Side-chain swaps in a minibinder against a cyclic nucleotide-binding domain-containing protein

A cysteine, set in a loop between a glycine and a proline, marks the site studied here on a cyclic nucleotide-binding domain-containing protein from Eubacteriales. Around it, loops and strands present a mixture of charged and nonpolar side chains to a helical minibinder of 89 residues. All structures and binding effects described here are computed, and none is measured.

Target sequence: MENKQDRLEQYWKQLEDFGLERSDYPDARLRQYRRGEFLCRQGCPMEELLFVVEGRVKVCAVTPADKTLLFCYNGPGTLVGEVELMTGEAVTTSLQADGTVRCVALPMKKYAASLRGNIRFMNRVAHMLAQIVARNAVNDTFNILAPLEARLRAYIAHSQRQGVFAGRLTETAEYLGVSYRHLLRTMNDLCARGILEKTRGSYRILQPLELDREQETGEWSVPRTKE

Starting binder sequence: GKFGKSKKDAEKMIDKAKDSDPKLREDLRKAIKATKNAKSLDDFEKIEKDLQKIKAAVEDDPDLRMAWQSVLFYFYRVKGEFKIELALQ

The two are predicted to dock like this:
Amino acid sequence: MENKQDRLEQYWKQLEDFGLERSDYPDARLRQYRRGEFLCRQGCPMEELLFVVEGRVKVCAVTPADKTLLFCYNGPGTLVGEVELMTGEAVTTSLQADGTVRCVALPMKKYAASLRGNIRFMNRVAHMLAQIVARNAVNDTFNILAPLEARLRAYIAHSQRQGVFAGRLTETAEYLGVSYRHLLRTMNDLCARGILEKTRGSYRILQPLELDREQETGEWSVPRTKE
Amino acid sequence: GKFGKSKKDAEKMIDKAKDSDPKLREDLRKAIKATKNAKSLDDFEKIEKDLQKIKAAVEDDPDLRMAWQSVLFYFYRVKGEFKIELALQ
Repeated sequence: MENKQDRLEQYWKQLEDFGLERSDYPDARLRQYRRGEFLCRQGCPMEELLFVVEGRVKVCAVTPADKTLLFCYNGPGTLVGEVELMTGEAVTTSLQADGTVRCVALPMKKYAASLRGNIRFMNRVAHMLAQIVARNAVNDTFNILAPLEARLRAYIAHSQRQGVFAGRLTETAEYLGVSYRHLLRTMNDLCARGILEKTRGSYRILQPLELDREQETGEWSVPRTKE
Repeated sequence: GKFGKSKKDAEKMIDKAKDSDPKLREDLRKAIKATKNAKSLDDFEKIEKDLQKIKAAVEDDPDLRMAWQSVLFYFYRVKGEFKIELALQ
């Protein structure tokens, strides 16, 4: 218990931009998720507002046809539960831990009214939502117009570490909305053209995958979907 | 039937929690069965209350938490479809 309280105090510093004073939230908790656990599930109610302070999450959804779509990965600086807080509606996507994830959690039932009355917090959330609207418009245009190879190159460029792509091909196919066989053909074509080199369990990137399209920010964000 | 994959996934996650409290595992299986057989909003409300009790009981068992999450997902898919069908009547 004491170690969790000390870590909660340390992590709280990441929430300073929201204008939240630690002493106003005595019921705040540090939550930990292991790989495969869900921070929230599509269609389910959400009882806490979550601030991701450590680790990486997958943002995904299941279609009416029971197919899983992976939208993106998010890390520290992700706010989860803004839909529940603002609307009372169930969440529209799932966030699944991709390794160990830690969140500062605020019970919505207790704190929703004070959070919605906090002008600094609300301005910060509004800013995050405005950024998502702008980015979704760009992403929707890219996904509509770009062929599979262009979308795959962008995905690999985002997912690589130190020039190596070790992403699971099943997850990659889900993200891009294509069959595993189609994805594998496209990967093999990139290798045959000298853009990638297949290694044990991964691919080494031999040539630049894409031109810069927008700058990354280090600011807090909310999860987003293609819809 | 409908949502068979999410039902199977939930059953699989309960089976993976084989070293966990067998009473809680059985409660989760009962929630799956009750969800499949639900015929009214009152049925769904009772199941929802039962799932919330199980949530508190499994908080410290990661395998049961994941099983509970899978059962909850199946439950809300079934409830959501039922509410749509009711509204179309």

In the starting model, helix 4 of the binder supplies most of the interface, running past the target's loop residues from R34 to P45 and reaching its V62 and D66. Helix 3 adds salt bridges, and helix 1 touches the target through K5. Each trial is compared with the baseline, the best design up to that point. Swaps always refer to binder residues.

1. Against the baseline, the pair D63→E and R77→M is predicted to leave a poorer binder. Both positions lie on helix 4, where D63 forms a salt bridge with the target's R34 and R77 forms another with the target's D66. The variant cannot be placed reliably, so its contacts are unknown. Glutamate keeps the charge of aspartate while methionine gives up that of arginine, which makes the second swap the likelier cause, but the trial does not separate them. Neither is kept.

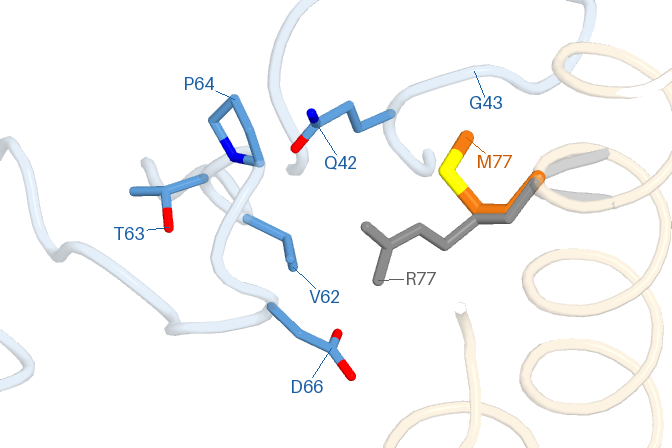
The R77→M swap near the target's V62, P64 and D66, with the old side chain in gray, the new one in orange and target residues in blue. Here and below, any dashes link polar atoms that lie close in one sampled model; the description keeps to bonds found in a majority of the models.

2. The predicted effect of K5→F on binding is strongly negative. In the baseline, this helix 1 lysine rests against the target's D66; with phenylalanine, no dependable binding arrangement emerges. A rigid, nonpolar ring is plausibly a poor neighbour for a carboxylate that previously had a flexible, positive side chain beside it. K5 stays.

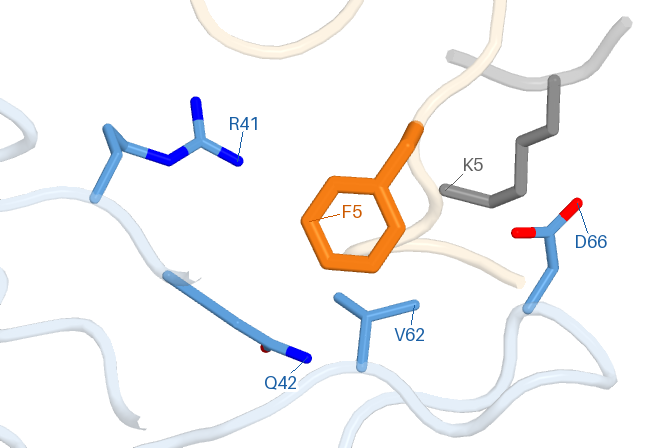
The K5→F variant laid onto the earlier design's pose, with the target's R41, Q42, V62 and D66.

3. What Q69→K does to modelled binding is reduce it. Q69, on helix 4, lies against the target's F38 and hydrogen-bonds to its backbone. The lysine variant has no trustworthy placement. Losing the amide may matter, as may bringing a positive charge near the target's R41, though neither explanation can be checked here. The swap is dropped.

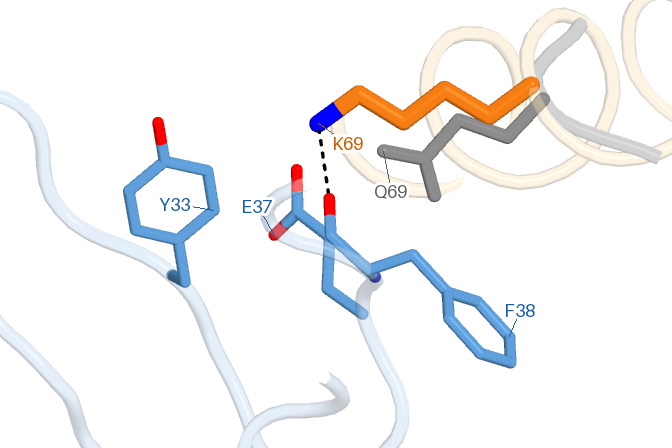
The Q69→K swap with the target's Y33, E37 and F38.

4. Checked in silico, L72→F looks like a wash. Leucine and phenylalanine both sit against the target's C44 from helix 4. The larger ring finds no new partner, which suggests that extra nonpolar bulk is tolerated but unrewarded. The baseline retains leucine.

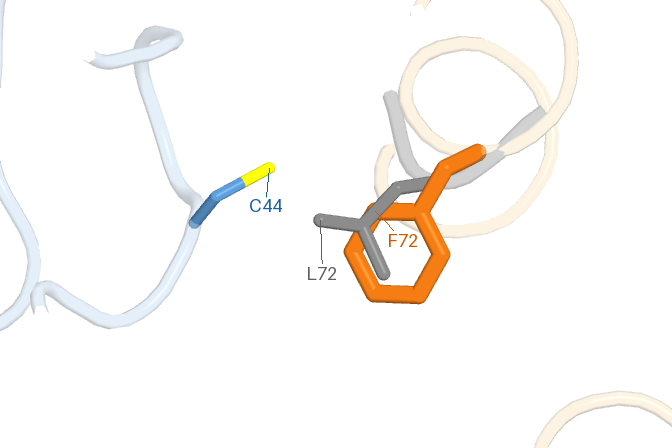
The L72→F swap beside the target's C44.

5. Were the binder to take on Q52→K and G80→K, the expected result would be an improvement in binding. Q52, on helix 3, only grazes the target's E47, and K52 holds no lasting contact. Position 80, on helix 4, stays clear of the target with either residue. Contacts therefore do not explain the gain. Replacing glycine may steady the helix, or the added charge may act at a distance, but neither swap can be credited alone. Both enter the baseline.

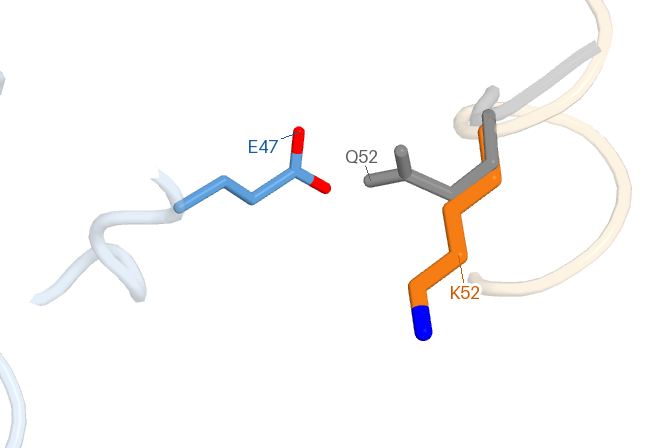
The Q52→K swap with the target's E47.

6. Combining K5→E with K55→Y is predicted to give a poorer binder than the new baseline. E5 keeps only a glancing contact with the target's D66, as might be expected of like charges. On helix 3, K55 loses its salt bridge to the target's E47, and the tyrosine merely brushes the target's R31. Each swap removes a positive charge facing an acid, so either could be responsible. Both are discarded.

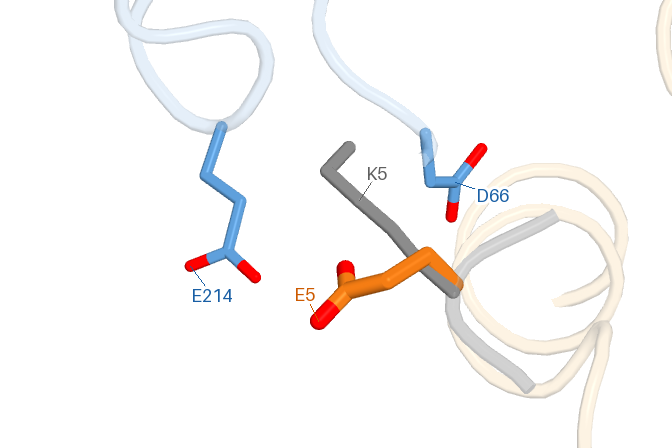
The K5→E swap with the target's D66 and E214.

7. The computed effect of D63→Q on binding is about neutral. The salt bridge to the target's R34 disappears and glutamine finds no stable replacement, while the binder's F73 picks up a contact with the target's Q42. Either the bridge contributes little or the new contact offsets its loss. D63 remains.

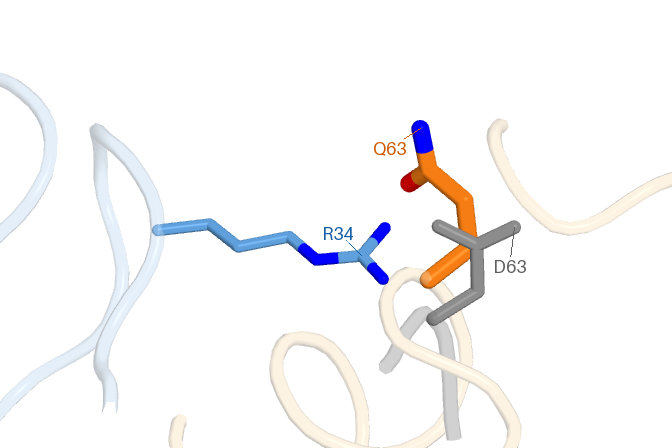
The D63→Q swap with the target's R34.

8. Relative to the baseline, R65→V reduces predicted binding. The arginine reaches from helix 4 to form a salt bridge with the target's E37, which the short, uncharged valine scarcely meets. The bridge between the binder's E59 and the target's R31 also goes, suggesting that R65 helps hold the neighbouring part of the interface in position. The arginine is retained.

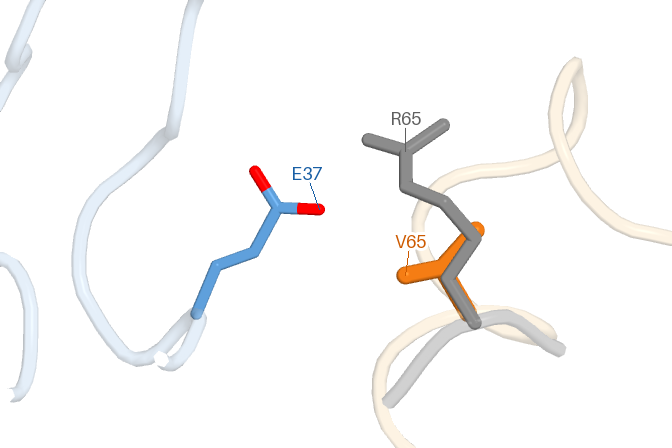
The R65→V swap with the target's E37.

9. In silico, K5→R comes out roughly level with the baseline. Arginine preserves the contact with the target's D66 and adds a hydrogen bond to its backbone, without evident benefit. Read alongside the phenylalanine and glutamate variants, this suggests that a long, positive side chain suits the position, whichever of the two supplies it. Lysine stays.

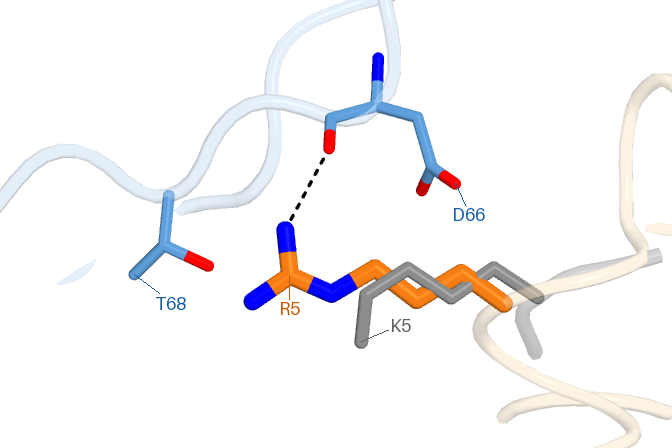
The K5→R swap with the target's D66 and T68.

10. Were the binder to adopt Q69→S and Y76→H, essentially no change in binding would be expected. Serine gives up the contacts with the target's F38 and hydrogen-bonds to its R41 instead. Further along helix 4, histidine covers the target's C44 and P45 as tyrosine does, and also touches G43. The binder's F73 again reaches the target's Q42. Both substitutes appear workable together, although opposing effects could be cancelling. Neither is carried forward.

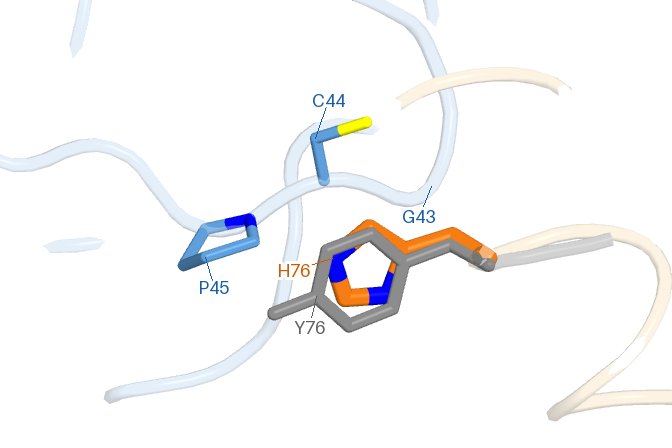
The Y76→H swap with the target's G43, C44 and P45.

11. Against the baseline, F73→L is predicted to leave a much poorer binder. From helix 4, the phenylalanine lies against both R41 in the target's loop and V62 in one of its strands. Leucine keeps R41 but no longer reaches V62. Since both side chains are nonpolar, the loss probably reflects the reach and flat face of the ring, which can also pair favorably with arginine. F73 is preserved.

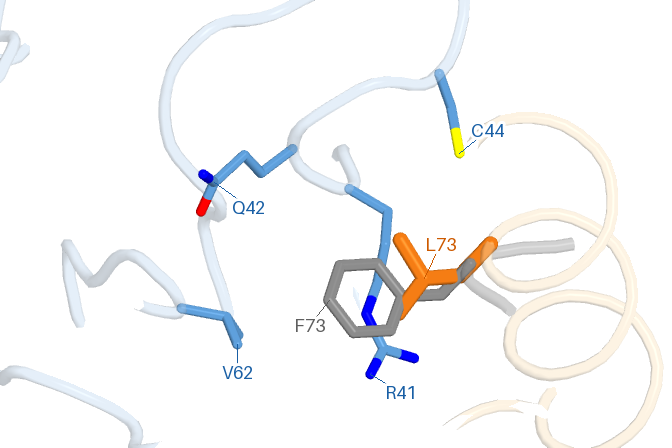
The F73→L swap with the target's R41, Q42, C44 and V62.

12. The modelled effect of D63→S together with R65→Q is negative. Their salt bridges, to the target's R34 and E37 respectively, vanish without replacement. Elsewhere, the binder's E59, P62 and L72 let go of the target's R31, R34 and C44. Because removing the charge at position 63 alone is tolerated in trial 7, whereas removing it at 65 is costly in trial 8, the arginine is probably the greater loss. The baseline stands.

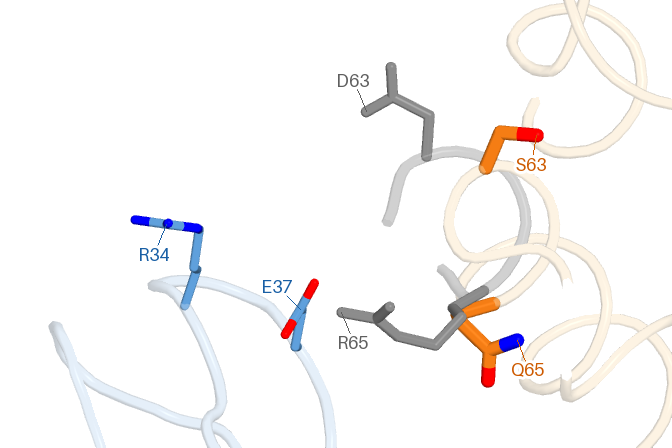
The R65→Q and D63→S swaps with the target's R34 and E37.

13. What S70→D does to predicted binding is improve it. The helix 4 serine makes only marginal contact with the target's R41, whereas aspartate forms a salt bridge with it. The binder's F73 also gains the target's Q42, but that contact appears in neutral trials too, so the new charge pair is the more persuasive explanation. D70 joins the baseline.

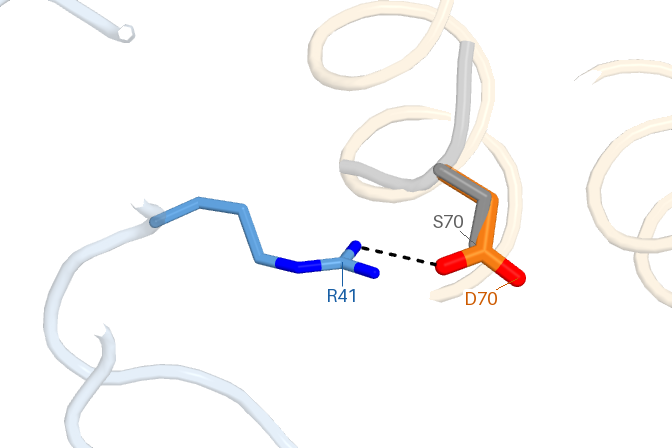
The S70→D swap with the target's R41.

14. Checked computationally, Q69→W looks like a downgrade. Tryptophan maintains both the hydrogen bond to the target's F38 backbone and the contact with that residue, and spreads onto the target's C40 and R41. The broader contact does not account for the decline, though a bulky ring may crowd the loop. Across the variants here, a modest, neutral polar residue seems the best fit. Q69 is kept.

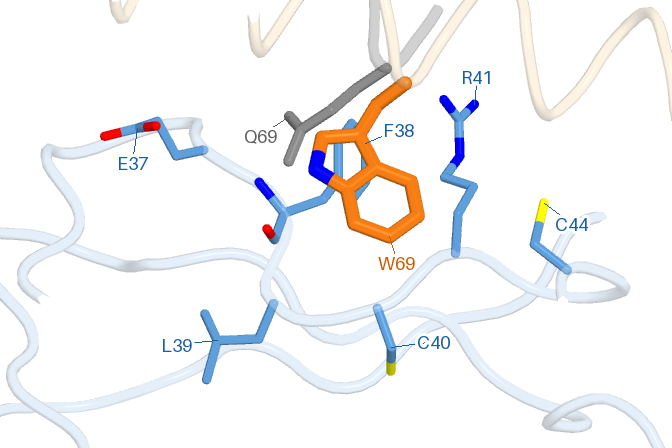
The Q69→W swap with the target's E37, F38, C40 and R41.

15. Were the binder to take on L72→E, the predicted result would be a large improvement in binding. Glutamate lies against the target's C44 just as leucine does, and no new salt bridge appears, so the contacts leave the gain unexplained. Given the indifference to phenylalanine, the position may be partly exposed, with glutamate's methylenes meeting the cysteine while its charge faces solvent. E72 is adopted.

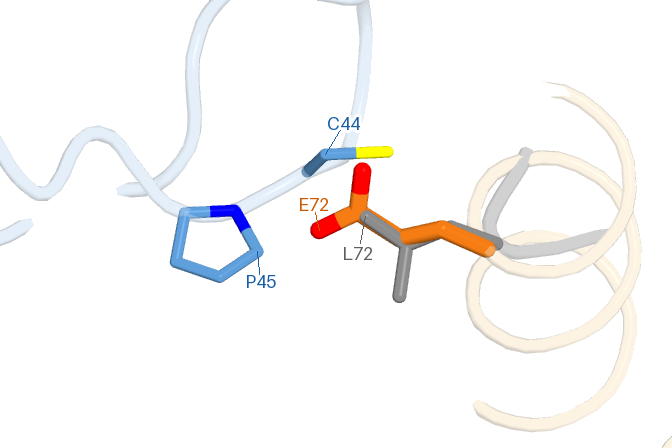
The L72→E swap with the target's C44 and P45.

The best design overall carries Q52→K, S70→D, L72→E and G80→K. It is predicted to bind far better than the starting design, and its interface is modelled with confidence.

Final binder sequence: GKFGKSKKDAEKMIDKAKDSDPKLREDLRKAIKATKNAKSLDDFEKIEKDLKKIKAAVEDDPDLRMAWQDVEFYFYRVKKEFKIELALQ

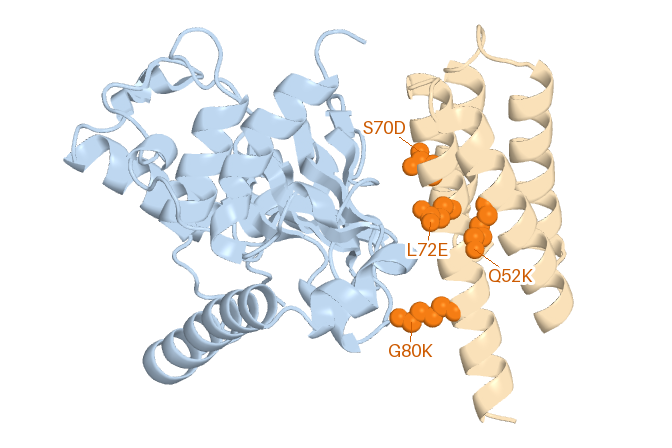
The final complex, with the target in pale blue, the binder in pale orange and the side chains that differ from the start as orange spheres.

For this target, the predictions favor a helix laid along its loops, with an aromatic ring at binder position 73 spanning the target's R41, Q42 and V62. They favor aspartate at 70 to pair with the target's R41, arginine at 65 for its E37, and lysine or arginine at 5 beside its D66. Glutamate is preferred at 72, against the target's C44, and lysines at 52 and 80 help as a pair, in both cases for uncertain reasons.

The binder's K55 and R77, which pair with the target's E47 and D66, seem worth keeping, although each is changed only alongside another swap. Position 69 suits a compact, neutral polar side chain, position 76 appears to accept tyrosine or histidine over the target's C44 and P45, and the charge at 63 seems dispensable. The predictions weigh against leucine at 73, phenylalanine at 5, lysine or tryptophan at 69, and removing the positive charges that face the target's acidic residues.